# Edits to a minibinder against a Stenotrophomonas fimbrial protein

The target is a fimbrial protein from Stenotrophomonas.

Target sequence: MHPIRHGLCAALVFAAASLVSPAQAQSVTFNLTGEVLPGVCQFTVNNVDLGSYVATQFTGAFNGAWVNVPVQVTRCDPLITKIALRVSGLADASKTTYFRGLTGVGVELQQGIAPNTPIVPAGTTLSYTTAAGTYMLRARMAQTAATVAAGKFSAPVTITLSYN

Starting binder sequence: MRYVHVIFNYDADDAEQRREGRAEVRRQIRELERAGLRLRRLRRWRTRERDGTEFINVLMVFRERQ

Predicted structure:
């Protein structure tokens, strides 16, 4: 549990402009513009640790364990009843349906519930008719070439959310 | 009126990921503006994972043009 960092900031705002008021009132007109739009939802997707594996485990067809990737959608405007979640990223050089990780190691990504629809780097759109909820995905390391590079493993994923 | 949110991150200490992350911002702006959306907000912030890795997080908010 991280401590909550709150600076107690009592911001005192002084209206310095009031020091030069003339004898008659000054009036400033501001154009207040706005639009009433359908709201949005609040989204939370955290990085997930896909695990650690030694290079000797990558014997040609190695796959790591599946790890859940929860996409949490909360505080939706009641007018939102459908969400489209598009997932995309950079492809592995050898297997373009897997996300890029290290040389020879990619990330396989799927819906986390049956039928476990594949999610590919070129872009996969998942549509939901319930706005609020936890949308489970799952990911794993997957060997994509005979030779693997050792190193720190990170696979950036782009999430594009649209509402209707 | 439709909103579109784009969310991703990249490793702040990895030169390739920094280049690719910046390129992803440009690509998303080009593609969504070509599709009739307008960029309304672009936020970047850093977070640090327990292993010490720093990530740059990106949020872009697009809205339909009127």
């Amino acid at each position: 549990m991280h401590p909550i960092r709150h600076g107690l900031c009592a911001a005192l705002v002084f209206a310095a402009a009031s020091l030069v008021s003339p004898a008659q009132a000054q009036s400033v007109t501001f154009n207040l513009t706005g639009e009433v739009l359908p709201g949005v939802c609040q989204f939370t997707v955290n990085n997930v640790d896909l695990g650690s594996y030694v290079a000797t485990q990558f014997t040609g067809a190695f796959n790591g364990a599946w790890v859940n990737v929860p996409v949490q959608v909360t505080r939706c405007d009641p007018l939102i009843t459908k969400i489209a979640l598009r997932v995309s990223g950079l492809a592995d050089a050898s297997k373009t349906t897997y996300f890029r990780g290290l040389t020879g190691v990619g990330v396989e990504l799927q819906q986390g519930i049956a039928p476990n629809t594949p999610i590919v780097p070129a872009g996969t759109t998942l549509s939901y008719t319930t706005a609020a909820g936890t949308y489970m995905l799952r990911a794993r390391m997957a060997q994509t070439a005979a030779t693997v590079a050792a190193g720190k493993f990170s696979a950036p994923v782009t999430i594009t959310l649209s509402y209707n | 009126m439709r909103y579109v949110h784009v969310i991703f991150n990249y490793d702040a200490d990895d030169a390739e990921q920094r280049r690719e992350g910046r390129a992803e911002v440009r690509r998303q702006i080009r593609e969504l503006e070509r599709a009739g959306l307008r960029l309304r907000r672009l936020r970047r912030w850093r977070t640090r994972e327990r292993d010490g890795t720093e990530f740059i997080n990106v949020l872009m908010v697009f809205r339909e043009r009127q």

All structures and binding effects described here are computed, and none is measured.

## Asn9→Ser and Glu24→Tyr

In terms of predicted binding, the mutant with Asn9→Ser and Glu24→Tyr is a large step backward from the starting binder, which is the current lead. Binder Asn9 (first strand) and Glu24 (helix) originally hydrogen-bond to target Asn47 and Thr158, respectively. The mutant cannot be placed reliably, so any loss of these bonds to a shorter serine or bulkier tyrosine is conjecture.

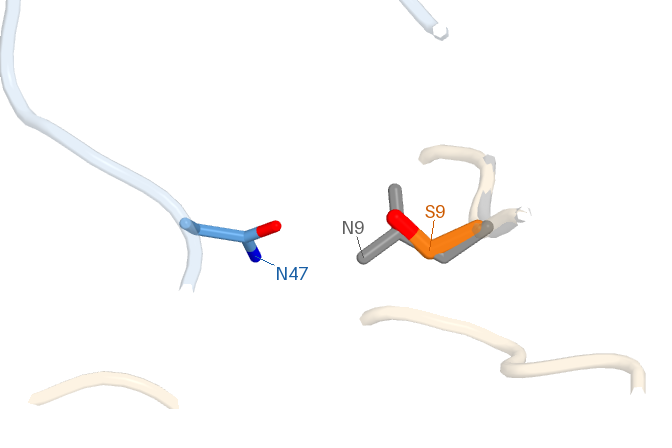
Asn9→Ser near target Asn47, overlaid on the earlier pose, with the old side chain gray, the new one orange and the target blue. The close-ups each come from a single predicted structure, whose polar contacts are dashed; the text counts only contacts that most of the models share.

## Tyr3→Phe and Gln17→Val

Here Tyr3→Phe and Gln17→Val are examined, and predicted binding is greatly diminished. In the current lead, first-strand Tyr3 rests against target Val40 and Tyr163, while helical Gln17 hydrogen-bonds to target Ser154 and lies against Pro156. Both edits remove polar groups, but no dependable complex emerges to show which matters.

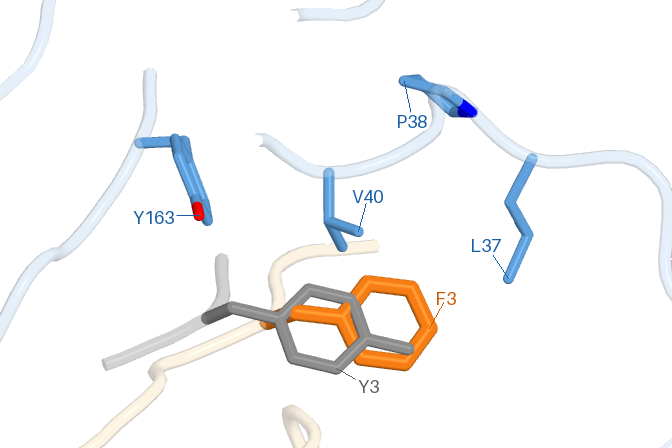
Tyr3→Phe among target Leu37, Pro38, Val40 and Tyr163.

## Phe8→Tyr and Arg27→Ser

Consider Phe8→Tyr with Arg27→Ser: predicted affinity is sharply lowered. On the first strand, tyrosine meets target Thr158 as phenylalanine does, while the helix gives up Arg27's faint contact with target Ser88. The binder shifts, and its Val4 leaves target Ser162. These modest changes do not clearly account for so large a drop.

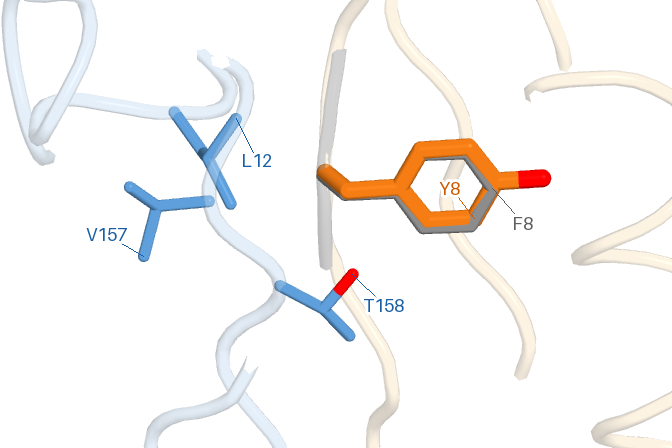
Phe8→Tyr near target Val157 and Thr158, with the old binder overlaid on the new pose.

## Tyr3→Arg and Arg41→Glu

After Tyr3→Arg and Arg41→Glu, modelled binding improves. Arg3 keeps tyrosine's packing against target Tyr163, though not Val40, and adds a hydrogen bond to the target's Gly39 backbone and a main-chain bond with Tyr163. Arginine's long stem and polar tip plausibly suit this mixture of ring and backbone. Second-strand position 41 has no lasting target contact either way, but binder Asp51 gains a salt bridge to target Lys152. Neither edit can be credited alone, and both enter the current lead.

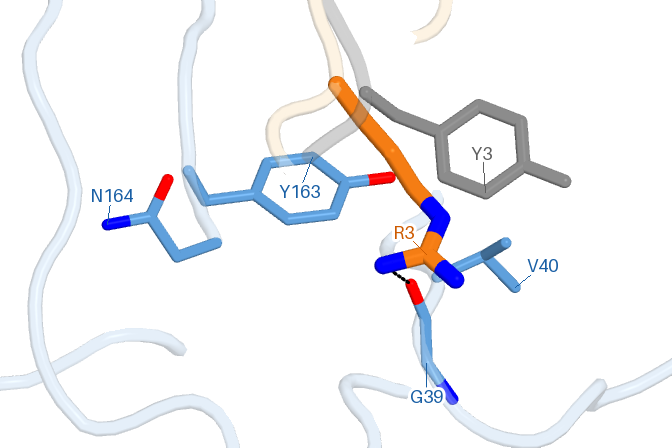
Tyr3→Arg near target Gly39, Val40 and Tyr163, with the old binder overlaid on the new pose.

## Val4→Ile and Glu49→Gln

The next mutant carries Val4→Ile and Glu49→Gln, and predicted binding worsens. First-strand position 4 still lies against target Ser162, and second-strand position 49 only grazes target Asn47, before and after. The contacts leave the decline unexplained.

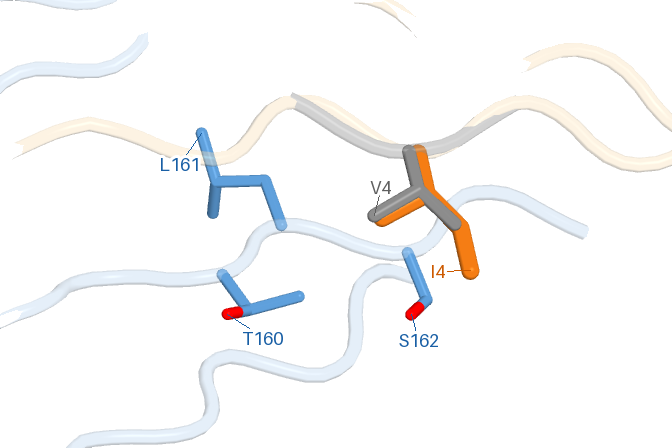
Val4→Ile beside target Thr160, Leu161 and Ser162.

## Met1→Gly and Ile7→Leu

In terms of predicted binding, Met1→Gly with Ile7→Leu is an improvement over the current lead. First-strand position 7 keeps its main-chain hydrogen bond with target Ile159 and, as the binder shifts, gains packing against target Phe43 and Val45. Leucine branches farther from the backbone than isoleucine, which may help it reach this hydrophobic patch. Terminal Gly1 merely brushes target Tyr163 and Asn164, much as methionine brushes Asn164. Both edits are carried forward in the current lead.

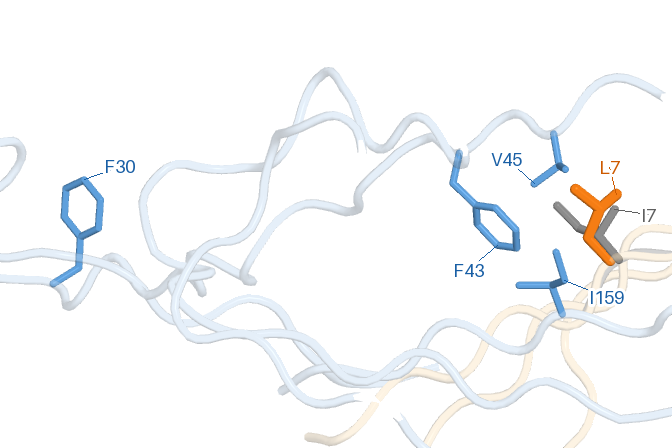
Ile7→Leu among target Phe30, Phe43, Val45 and Ile159.

## Leu7→Ile and Gln28→Tyr

Here Leu7→Ile and Gln28→Tyr are examined, and modelled binding is greatly diminished. Isoleucine holds target Phe43 and Ile159 but loses Val45. Helical Tyr28 turns a faint contact with target Thr158 into packing and hydrogen-bonds to target Ser88. The binder moves, however: despite new contacts elsewhere, its Arg3, His5 and Asn9 lose interactions with target Tyr163, Phe43 and Asn47, respectively. This fits a preference for leucine, although Tyr28 could also be displacing the strand.

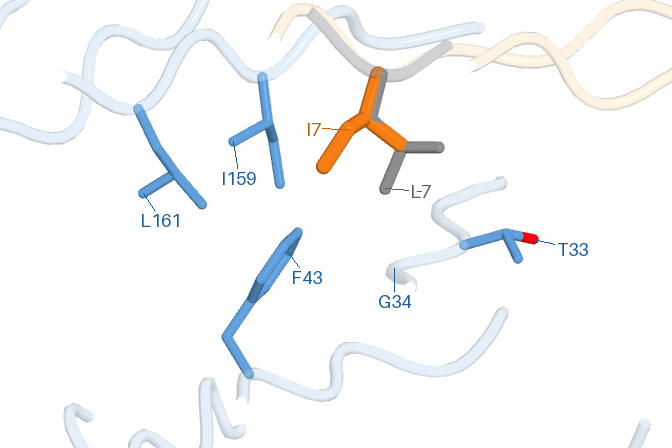
Leu7→Ile near target Phe43, Ile159 and Leu161, with the old binder overlaid on the new pose.

## Gln17→Arg and Arg43→Lys

Consider Gln17→Arg with Arg43→Lys: relative to the current lead, predicted affinity is much lower. From the helix, Arg17 retains glutamine's contacts with target Pro156 and the Ser154 backbone, but loses the bond to that serine's side chain. Binder position 43, on the second strand, stays clear of the target. The lost bond may contribute, but this pair cannot establish that.

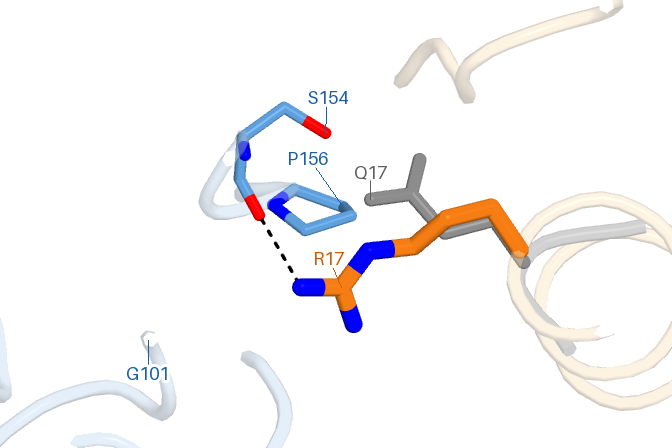
Gln17→Arg near target Gly101, Ser154 and Pro156.

## Gln17→Arg and Leu32→Gln

After Gln17→Arg and Leu32→Gln, modelled binding remains comparable. Arg17 again lacks the bond to target Ser154's side chain, but now also reaches the target's Gly101 backbone. Helical position 32 comes into light contact with target Thr160, against which binder Val6 also settles. The missing serine bond thus appears tolerable in some settings. Neither edit is retained.

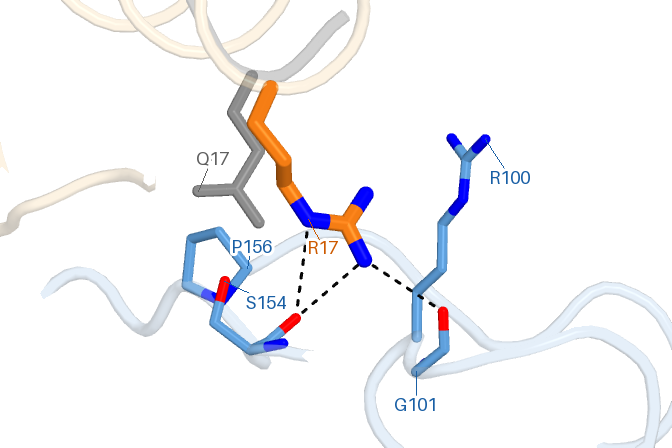
Gln17→Arg among target Arg100, Gly101, Ser154 and Pro156.

## Gln17→Arg and Arg50→Lys

When Gln17→Arg is paired with Arg50→Lys, predicted binding worsens sharply. Arg17 makes the same contacts as in the preceding mutant, and loop position 50 has no stable target contact. The binder shifts, its Val6 meeting target Thr160 while Arg3 leaves target Val40 and His5 leaves target Tyr163. Reaching target Gly101 evidently does not secure binding, and the accompanying edit seems to matter even away from the interface.

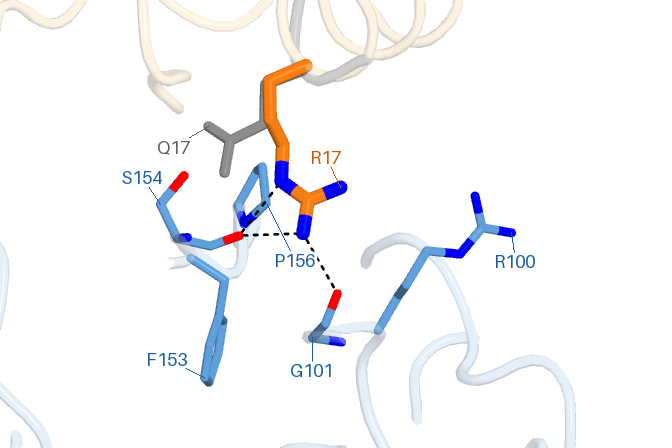
Gln17→Arg near target Gly101, Ser154 and Pro156, with the old binder overlaid on the new pose.

## Thr47→Lys and Phe55→Leu

In terms of predicted binding, Thr47→Lys with Phe55→Leu falls far behind the current lead. There, second-strand Thr47 has no persistent target contact, whereas third-strand Phe55 covers target Ser154. Removing the ring may cost contact area or unsettle the binder's fold, but the mutant's position is too uncertain to tell.

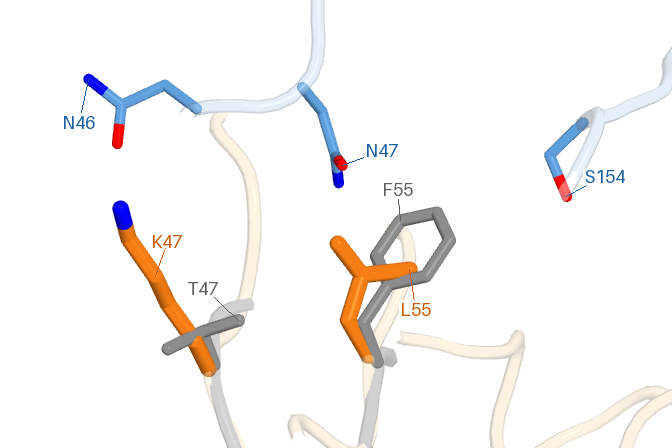
Phe55→Leu and Thr47→Lys with target Asn46, Asn47 and Ser154, overlaid on the earlier pose.

## Asn9→His and Asp51→Ser

Here Asn9→His and Asp51→Ser are examined, and predicted binding is strongly diminished. First-strand His9 preserves the hydrogen bond to target Asn47 and adds packing there, as does binder Phe55. In the loop, the short, neutral Ser51 cannot replace aspartate's salt bridge to target Lys152. That lost charge pair is the more evident liability, though it is not tested alone.

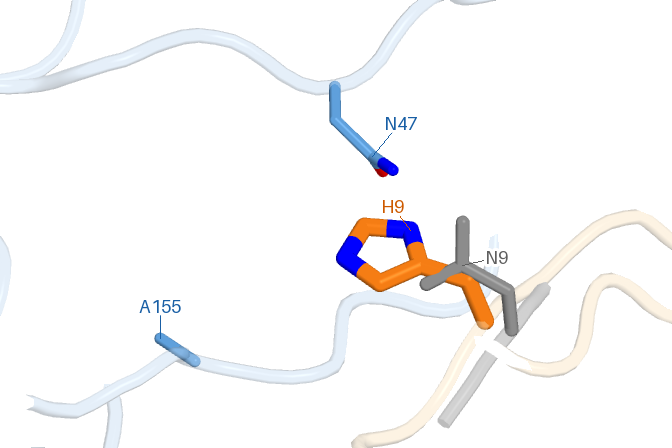
Asn9→His beside target Asn47 and Ala155.

## Glu20→Asp and Glu24→Lys

Consider the helix edits Glu20→Asp and Glu24→Lys: expected affinity is greatly lowered. Asp20 keeps the charge but loses both the salt bridge to target Arg100 and the packing against target Leu90, suggesting that glutamate's length matters. Lys24 leans on target Thr158 without glutamate's hydrogen bond. Either loss could contribute.

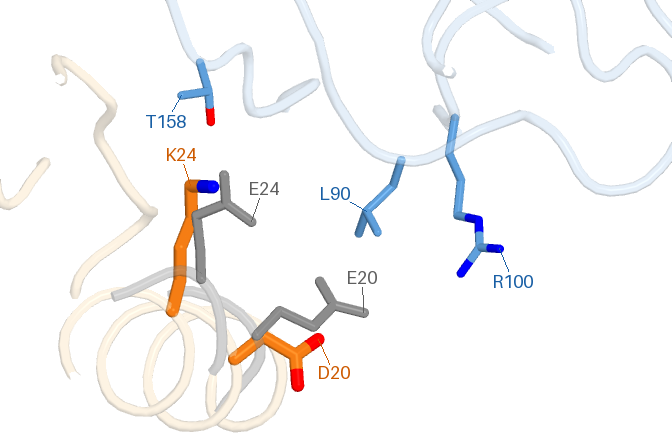
Glu20→Asp and Glu24→Lys near target Leu90, Arg100 and Thr158.

## Arg2→Thr and Phe8→Gly

After Arg2→Thr and Phe8→Gly, modelled binding deteriorates severely, with no trustworthy placement of the binder. In the current lead, loop residue Arg2 only skims target Ser162, Tyr163 and Asn164, while Phe8 rests against target Thr158. Glycine removes that ring and may also loosen the first strand.

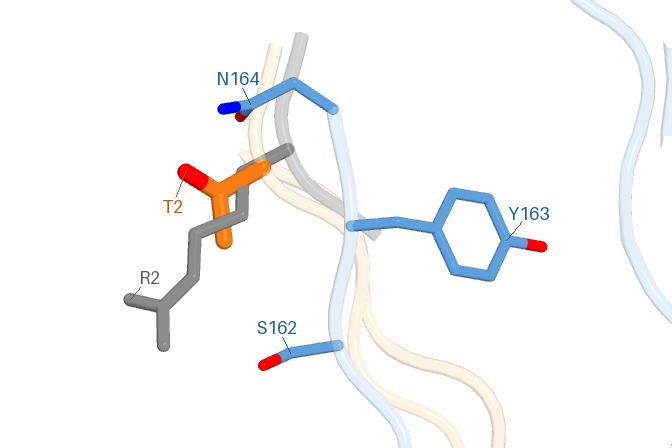
Arg2→Thr near target Ser162, Tyr163 and Asn164, overlaid on the earlier pose.

## Phe8→Ile and Glu49→Lys

With Phe8→Ile and Glu49→Lys, predicted binding worsens considerably. Ile8 still meets target Thr158. Glu49 hydrogen-bonds to target Asn47 in the current lead, whereas Lys49 only brushes target Asp49 and Phe153. Binder Asp51 also loses its salt bridge to target Lys152, so the charge reversal may disturb this polar region, although Ile8 could share responsibility.

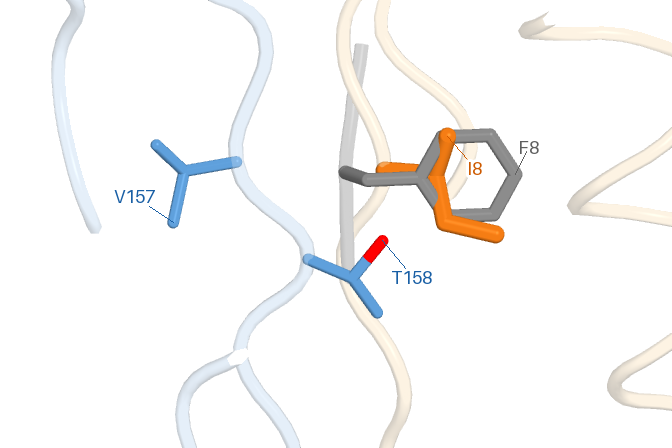
Phe8→Ile beside target Val157 and Thr158.

## Arg2→Ser and Asp11→His

In terms of predicted binding, Arg2→Ser with Asp11→His is a large step backward, and no reliable complex is obtained. Both original residues are peripheral, Arg2 at the target's C-terminal end and first-strand Asp11 grazing target Ser154. Such slight contacts do not explain the result.

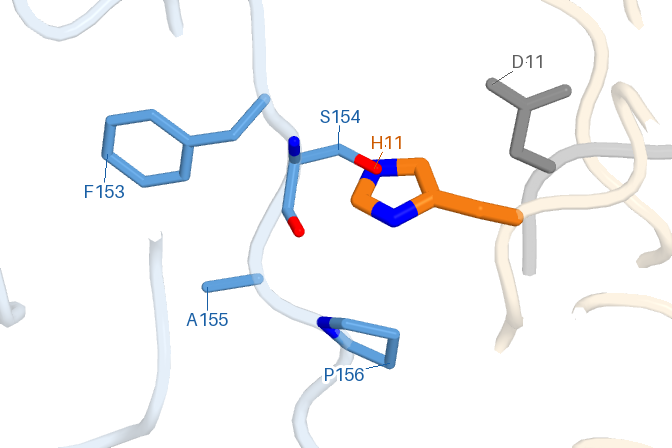
Asp11→His near target Phe153, Ser154 and Pro156, overlaid on the earlier pose.

## Arg2→Val and Glu49→Pro

Here Arg2→Val and Glu49→Pro are examined, and computed binding is greatly diminished. Val2 keeps only a glancing contact with target Tyr163. Pro49 loses the hydrogen bond to target Asn47 and, lacking a backbone NH, may distort the second strand. Binder Val6 gains contact with target Thr160, apparently without compensating.

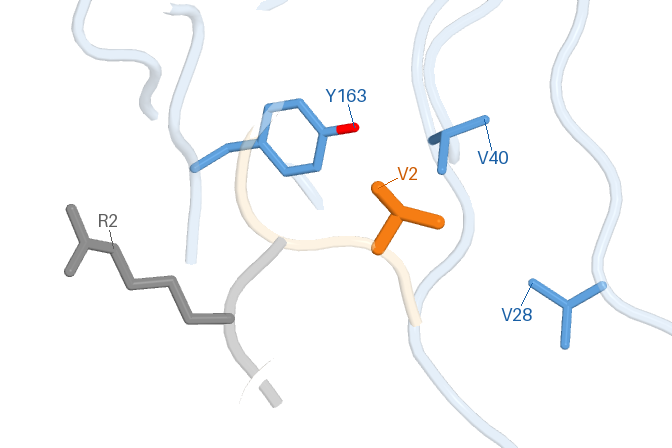
Arg2→Val near target Val40 and Tyr163, with the old binder overlaid on the new pose.

## His5→Asn and Val6→Gly

Consider the first-strand edits His5→Asn and Val6→Gly: predicted affinity drops steeply. Asn5 retains contact with target Phe43 and the main-chain bond with target Leu161, but loses histidine's packing and hydrogen bond with target Tyr163. Position 6 remains marginal, while binder Val4 picks up target Thr160. Both the missing ring and glycine's flexibility are plausible causes.

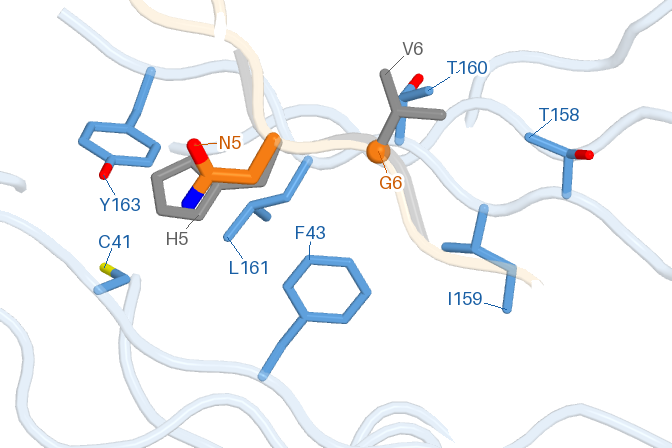
His5→Asn and Val6→Gly near target Phe43, Thr160, Leu161 and Tyr163.

## Glu49→Tyr and Arg63→Glu

After Glu49→Tyr and Arg63→Glu, modelled binding deteriorates. Tyr49 lies against target Asn47 but forgoes glutamate's hydrogen bond, and third-strand Glu63 loses arginine's faint contact with target Leu37. Packing may be a poor substitute for a hydrogen bond to this amide, though the edits are not separated.

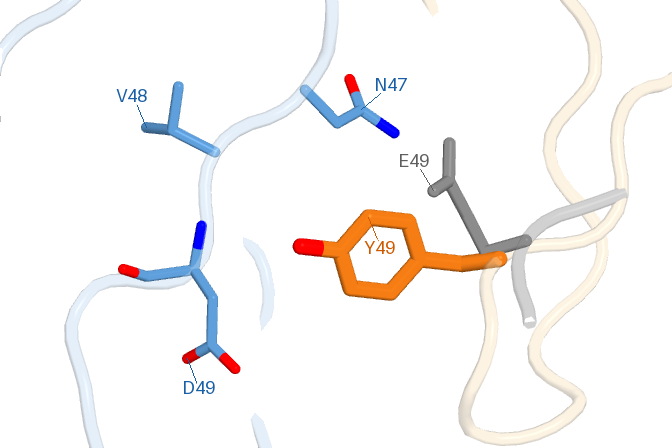
Glu49→Tyr beside target Asn47, Val48 and Asp49.

## The resulting binder

The best design carries Met1→Gly, Tyr3→Arg, Ile7→Leu and Arg41→Glu. It is predicted to bind far better than the starting binder, and its interface is modelled with confidence.

Final binder sequence: GRRVHVLFNYDADDAEQRREGRAEVRRQIRELERAGLRLRELRRWRTRERDGTEFINVLMVFRERQ

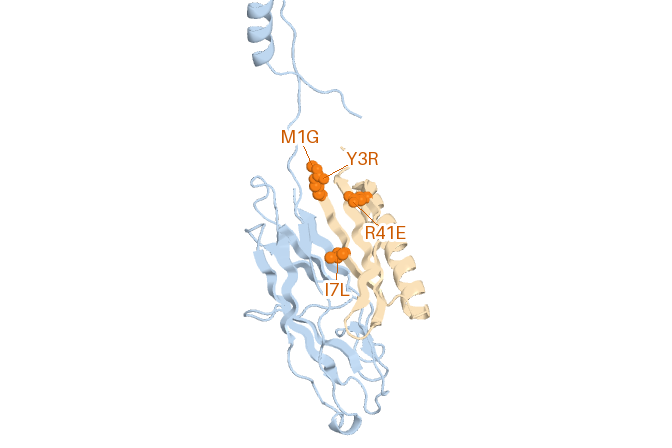
The final complex, with the target pale blue, the binder pale orange and the side chains that differ from the start as orange spheres.

## What the target asks of a binder

The predictions favor a first strand that pairs through its backbone with target Ile159, Leu161 and Tyr163. Along it, they favor a long, polar-tipped Arg3 against target Val40 and Tyr163, a hydrogen-bonding ring such as His5 between target Phe43 and Tyr163, hydrophobic Leu7 reaching target Phe43 and Val45, and Phe8 over target Thr158.

Around this strand, the favored contacts are mostly polar. On the helix, Gln17 bonds to target Ser154, Glu20 reaches target Arg100 and Glu24 bonds to target Thr158. Binder Asn9 and Glu49 engage target Asn47, Asp51 and Thr53 engage target Lys152, and Phe55 covers target Ser154.

The predictions argue against glycine within the pairing strand, against shortening, neutralizing or reversing these acidic side chains, and against replacing Phe8, or even Arg2 despite its slight contacts. Added contacts are no reliable gain when existing ones are displaced. Because every mutant combines two edits, these preferences remain inferences about individual positions.